Target, a bacterial nuclear transport factor 2 family protein: MPENNNPNEIQILKALSAAWDQTLASNDAEAIDRFMADDWAIVSEHGAMTKEKFLAMVASGDLTHETFKGEIISVRQYGEVAVLSGRVKNNGHYKSQPFSSDEWTTDVFVKRNGTWLCVHSHITAVKPA

Starting binder, an 89-residue miniprotein: MIKKLKTKSGTPVHLVLVKQKKGGEYSFNFSPEGVAVFEKLSKKVKKLFKEGKTVDETFEILKDEMAAIEEKNSDLLNEIIVALILMLQ

The site is mainly helical. It runs along the target helix spanning N8 to S26, continues onto target A31, R34 and F35, and is flanked by a strand and turn carrying target K111, G114 and T115. All structures and outcomes here are computed predictions, not measurements.

In the starting binder, I81, V82, I85 and L86 on helix 3 cover the target helix around A15 and A19. Helix 2 places F59 against target I12, while its D56 forms a salt bridge with target K111. Binder Y26, on strand 3, and the terminal Q89 reach the other end of the site. Each trial edits the incumbent, the best design so far, and is compared with it.

## Trial 1

If K8Y+E60Y+E70L is introduced into the binder, binding is predicted to weaken. On helix 2, E60 hydrogen-bonds to target N8 and E70 grazes target Q11, whereas loop residue K8 has no lasting contact. Replacing these charges with greasier groups may suit the polar end of the helix poorly, but the variant cannot be placed reliably, so the cause is uncertain. The starting design stays.

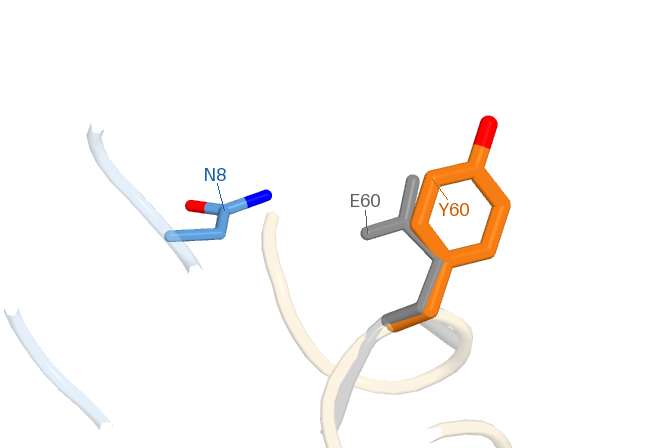
Binder E60Y near target N8, overlaid on the earlier pose, with the old side chain gray, the new one orange and target residues blue. Dashes in these pictures mark polar contacts in a single prediction; the text goes by what most predictions agree on, which may be fewer bonds.

## Trial 2

If the binder undergoes Y26F+F59Y+I81L, its complex is expected to form more readily. F26 still lies across target Q22, T23 and S26, though without the hydrogen bond to the serine, which suggests that the ring matters more than the hydroxyl. Y59 keeps target I12 and adds target N8, and L81 meets target Q11 and A15 as isoleucine did. No single edit can be credited, and all are carried forward.

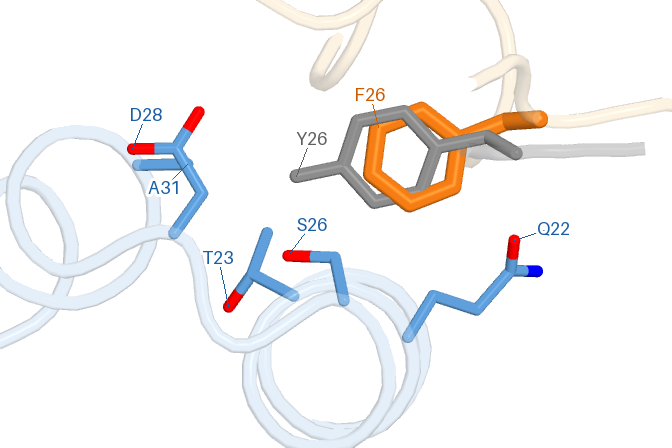
Binder Y26F with target Q22, T23, S26, D28 and A31.

## Trial 3

Our model suggests that K4H+Y59F enhances recognition of the target. Position 4, on strand 1, makes no persistent contact either way. The restored F59 stays against target I12 and has a backbone hydrogen bond with target N8. Binder T54 now meets target G114, and binder D56 forms a backbone-to-backbone hydrogen bond with that glycine. Helix 2 may sit more snugly without the hydroxyl, although the edits are not separated. This variant becomes the incumbent.

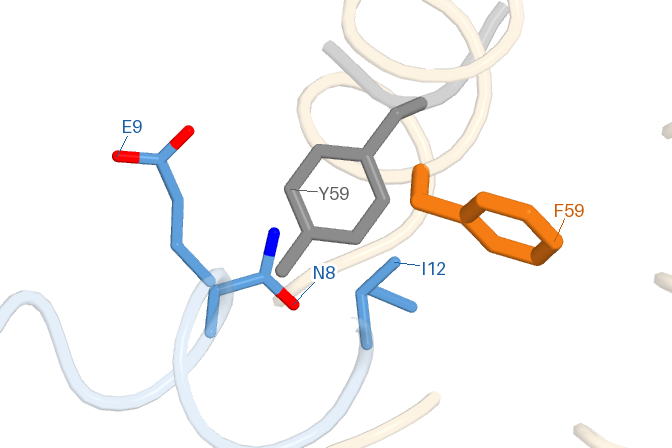
Binder Y59F with target N8, E9 and I12.

## Trial 4

With L81M+V82F+I85F, predicted binding weakens greatly. These helix 3 positions cover target Q11 and I12 (L81), A15, A18 and A19 (V82), and A15, L16, A19 and F35 (I85). Alanines let helices approach closely, so added rings plausibly crowd the interface. No dependable pose emerges to confirm this, and the edits are dropped.

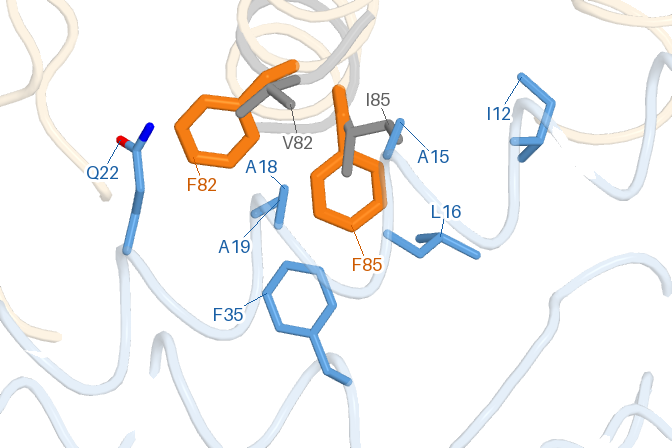
Binder V82F+I85F, overlaid on the earlier pose, with target A15, L16, A18, A19 and F35.

## Trial 5

After L5M+N78D+L86H, the complex is expected to form more readily. H86 retains the leucine's contact with target A19 and turns its contact with target Q22 into a hydrogen bond. Imidazole, both flat and polar, seems suited to this edge of the nonpolar patch, though its share of the gain is unknown. Position 5 on strand 1 stays off the interface, and D78 on helix 3 gives up a faint contact with target Q11. Binder V55 gains target T115, while binder V82 loses target A18. All three edits enter the incumbent.

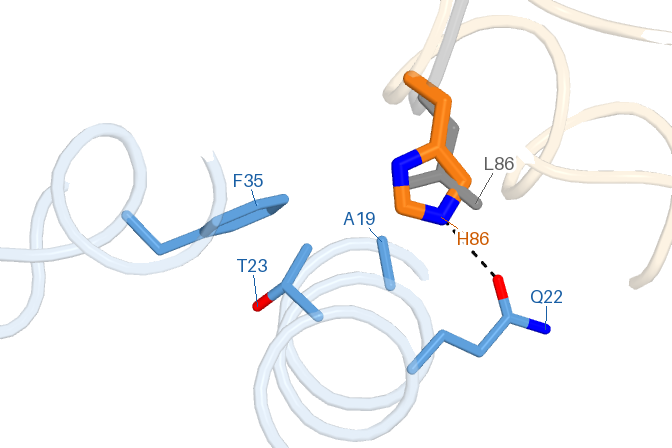
Binder L86H with target A19, Q22, T23 and F35.

## Trial 6

Our model suggests that F28H+V55S severely hinders recognition. V55, early in helix 2, rests against target T115, but the smaller, polar serine only brushes target G114 and T115. Binder K63 loses target N8, although binder L81 regains target A15. Position 28 on strand 3 skims target Q22 with either ring, so histidine might act through the binder's fold instead. Neither edit is kept.

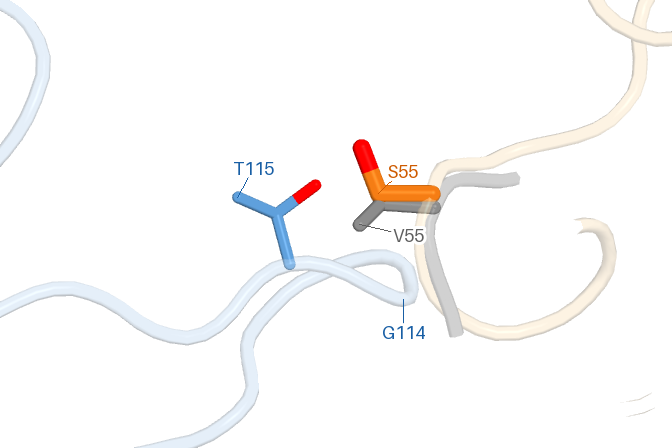
Binder V55S with target G114 and T115.

## Trial 7

If T54L+K63Q+H86N is introduced, binding is predicted to weaken sharply. N86 preserves the hydrogen bond to target Q22 but no longer covers target A19. On helix 2, Q63 hardly reaches target N8, which the longer lysine lay against. Loop residue L54 still meets target G114, but binder V55 leaves target T115. The bond to the glutamine appears unable to offset these losses, and the incumbent stands.

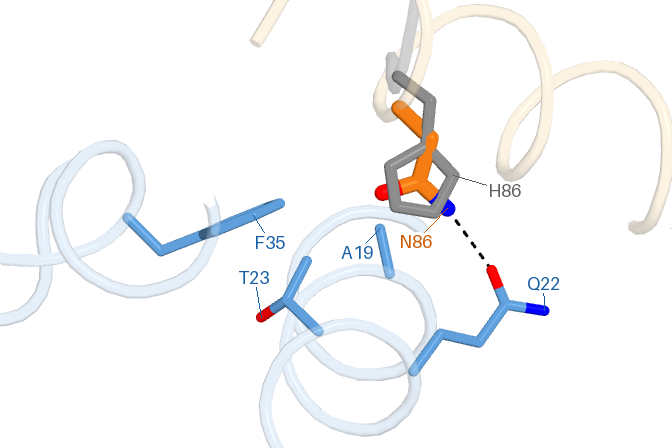
Binder H86N with target A19, Q22, T23 and F35.

## Trial 8

If the binder undergoes F26P+L81I, its complex is expected to form far less readily. Proline removes the ring lying over target Q22, T23 and S26, and lacks the backbone NH used in strand pairing. The starting design accommodates I81, so proline is the likelier cause, but the variant's position on the target is unresolved. It is discarded.

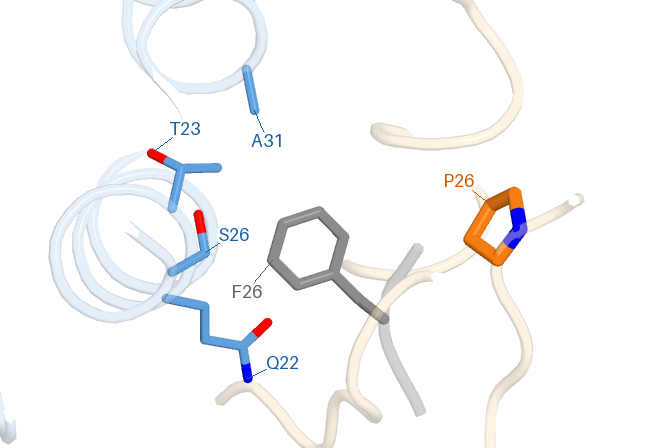
Binder F26P, overlaid on the earlier pose, with target Q22, T23, S26 and A31.

## Trial 9

Our model suggests that Q20F+H86Q+Q89N hinders recognition. On strand 2, F20 trades a hydrogen bond to target R34 for contact with target T23, S26, D28 and A31. Q86 hydrogen-bonds to target Q22 and the backbone of target A19, and N89 bonds to target R34 but loses target F35. Binder K21 gains a salt bridge with target E30, and binder D78 a bond to target Q11. However, binder T54, V55 and K63 all lose their contacts, so gains at one end may cost the fit at the other. The edits are set aside.

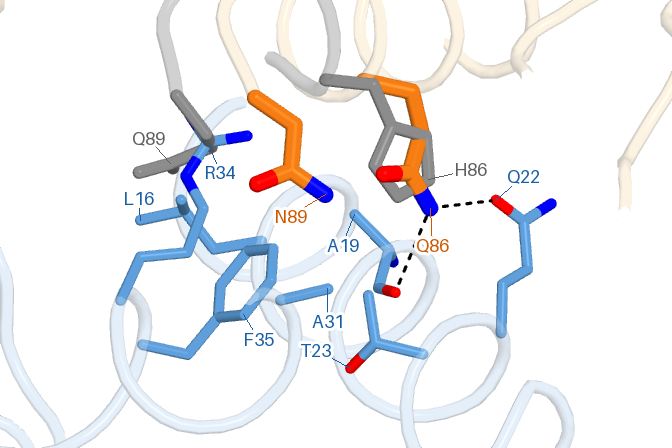
Binder H86Q+Q89N with target A19, Q22, R34 and F35.

## Trial 10

With M66V+I85V+H86F, predicted binding falls steeply. V85, one carbon shorter, keeps target A15 and L16 but loses target A19 and F35. F86 turns toward target T23 and F35, leaving target A19 and the hydrogen bond to target Q22. On helix 2, V66 retains only a light touch on target Q11. Binder Q89 gains bonds to the target backbone, but binder F26, K63 and L81 each lose contact, suggesting a loosened core. The incumbent is unchanged.

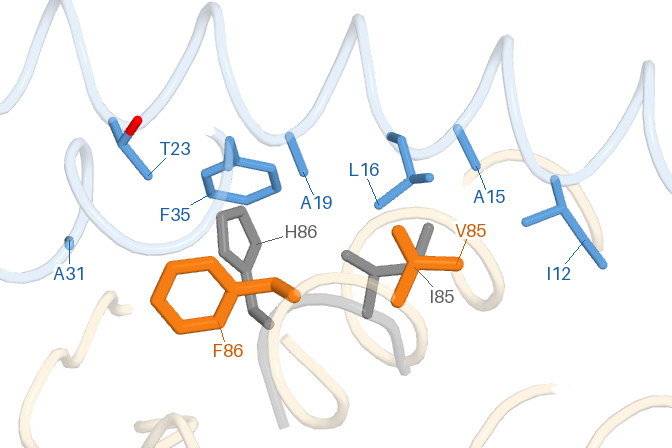
Binder I85V+H86F with target A15, L16, A19, T23 and F35.

## Trial 11

After K22Q+D56E, the complex is expected to form less readily. D56 lies near the like charge of target E9, yet has a salt bridge with target K111 and a backbone bond with target G114. The longer glutamate loses both, instead reaching target T115 and bonding to the backbone of target W116. Keeping the charge is apparently not enough. Binder loop position 22 is peripheral with either side chain, though it may contribute. Neither edit is retained.

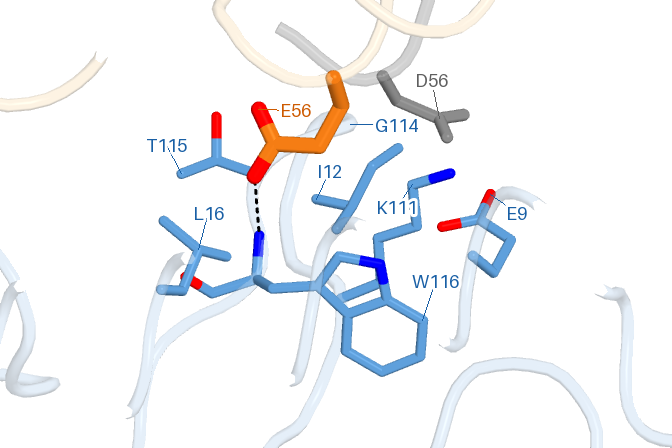
Binder D56E with target E9, K111, G114, T115 and W116.

## Trial 12

Our model suggests that F26L+L81Q+Q89A strongly hinders recognition. The binder adopts a different pose. L26 has no stable contact, Q81 moves from target Q11 and I12 to target L16, T115 and W116, and A89 meets target A31 in place of R34 and F35. The new contacts probably reflect displacement more than a good local fit. The variant is dropped.

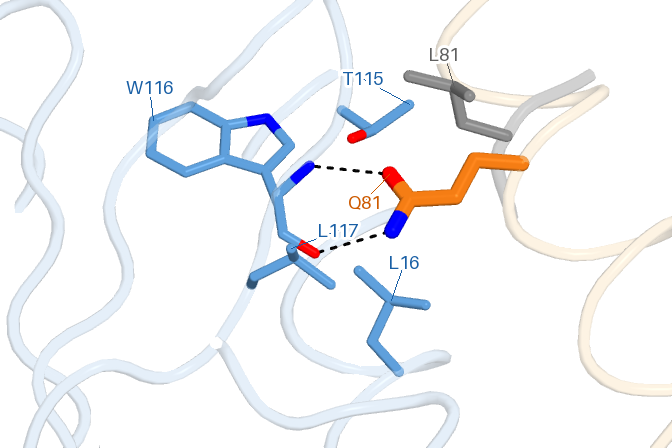
Binder L81Q, with the old binder overlaid on the new pose, beside target L16, T115, W116 and L117.

## Trial 13

If F59K+E70F+L81Q is introduced, binding is predicted to weaken drastically. F59 and L81 both shield target I12, and charged or polar replacements should cover an isoleucine poorly. Phenylalanine also cannot reproduce the incumbent's hydrogen bond from E70 to target Q11. Without a trustworthy pose these reasons remain conjecture, and the incumbent stays.

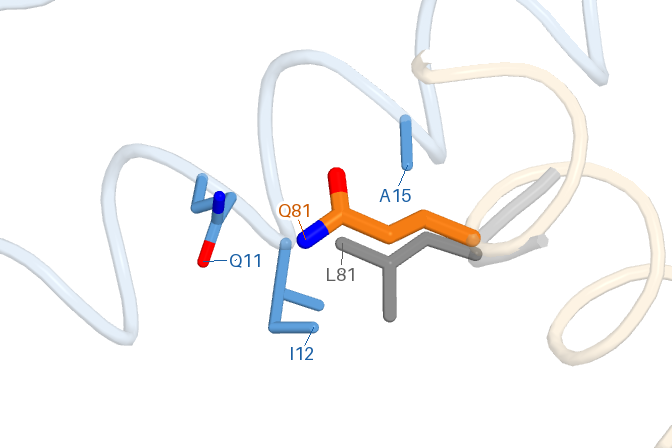
Binder L81Q, overlaid on the earlier pose, with target Q11, I12 and A15.

## Trial 14

If the binder undergoes F26Y+M66Y+H86Q, its complex is expected to form much less readily. Y26 keeps target Q22 and T23 but misses target S26, Y66 remains marginal, and Q86 bonds as in trial 9. Elsewhere, binder F28 gains target Q22, but binder V55 loses target T115, I85 loses target A19, and F59 loses its backbone bond to target N8. The bulkier Y66 may shift the helices, though the contacts do not identify a cause. Nothing is carried forward.

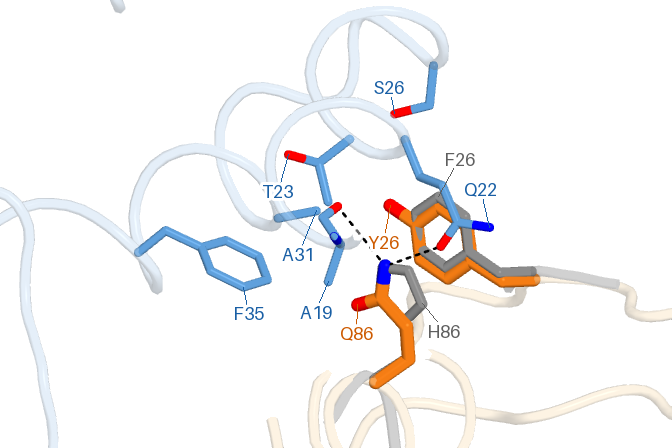
Binder F26Y+H86Q with target A19, Q22, T23 and S26.

## Trial 15

Our model suggests that Q20M+F59Y greatly hinders recognition. M20 loses the hydrogen bond to target R34. Y59 gains one to target Q11, but the backbone bonds with target N8 and G114 disappear, as do the contacts of binder T54 and V55. This largely reverses the changes of trial 3, supporting the inference that phenylalanine seats helix 2 better. The edits are rejected.

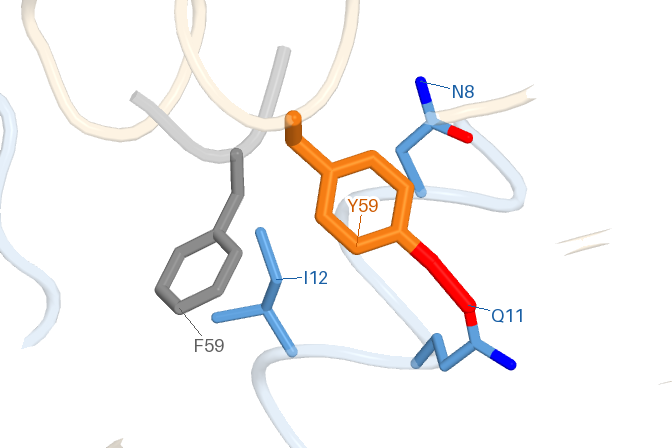
Binder F59Y with target N8, Q11 and I12.

## Trial 16

With G24H+F26P+Q89K, predicted binding weakens greatly. Strand 3 again receives a proline in place of its ring, and gains bulk at G24, which grazes target D28. K89 would bring a positive charge beside target R34. Any of these could contribute, as the variant has no reliable placement. The incumbent is retained.

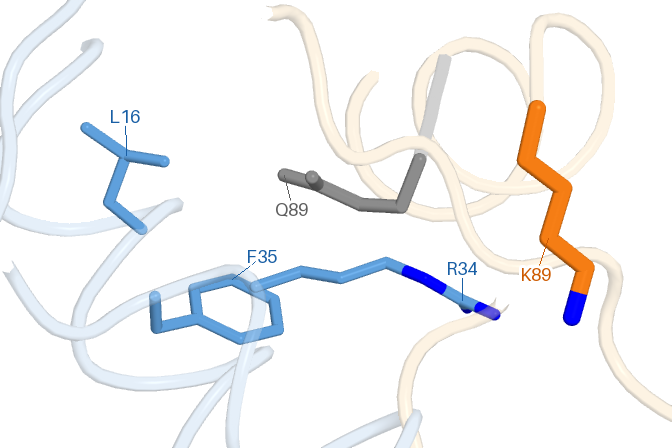
Binder Q89K, overlaid on the earlier pose, with target L16, R34 and F35.

## Trial 17

After F26A+L77I, the complex is expected to form far less readily. Alanine no longer reaches target Q22, T23 or S26, while position 77 on helix 3 only brushes target Q11 before and after. Binder V55 and L81 also lose target T115 and I12, respectively. Removing the ring is the more plausible cause, and the variant is not adopted.

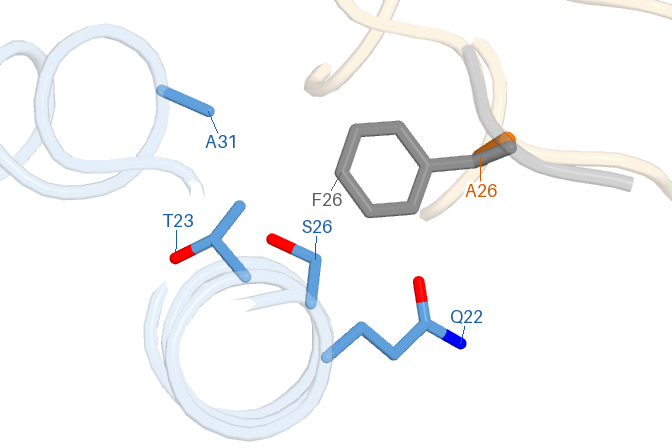
Binder F26A with target Q22, T23, S26 and A31.

## Final design and target preferences

The best design comes from trial 5. It carries K4H+L5M+Y26F+N78D+I81L+L86H and is predicted to bind far better than the start, with a confidently modelled interface.

Final binder: MIKHMKTKSGTPVHLVLVKQKKGGEFSFNFSPEGVAVFEKLSKKVKKLFKEGKTVDETFEILKDEMAAIEEKNSDLLDEILVALIHMLQ

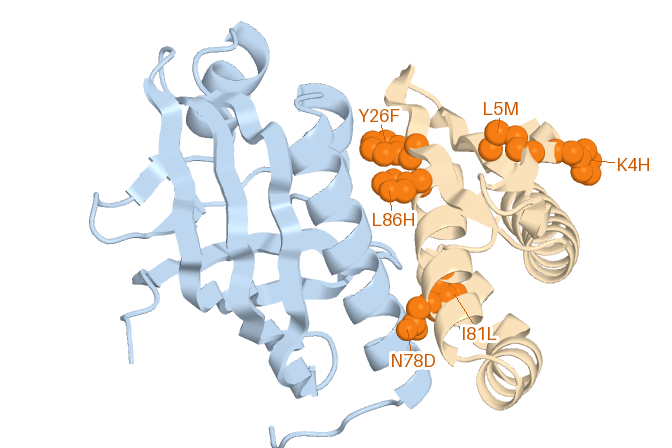
The final complex, with the target pale blue, the binder pale orange and side chains that differ from the start as orange spheres.

Because the edits come in groups, single-position preferences are inferences. The predictions favor a nonpolar core of moderate size: binder V82 and I85 over target A15 and A19, with the isoleucine also reaching target L16 and F35, and binder F59 and L81 covering target I12. They favor an aromatic ring at binder position 26, preferably phenylalanine, across target Q22, T23 and S26, and histidine at 86, which both covers target A19 and bonds to target Q22.

At the edges, they favor the short acid of binder D56 at target K111 and G114, binder V55 against target T115, and binder K63 and E70 beside target N8 and Q11. The binder glutamines at 20 and 89 suit target R34.

The predictions argue against rings at binder 82 and 85, a shorter side chain at 85, polar groups at 55, 59 or 81, and proline or aliphatic residues at 26. Above all, they favor keeping both ends of the site engaged, since new hydrogen bonds repeatedly fail to compensate when helix 2 loses its contacts with the target.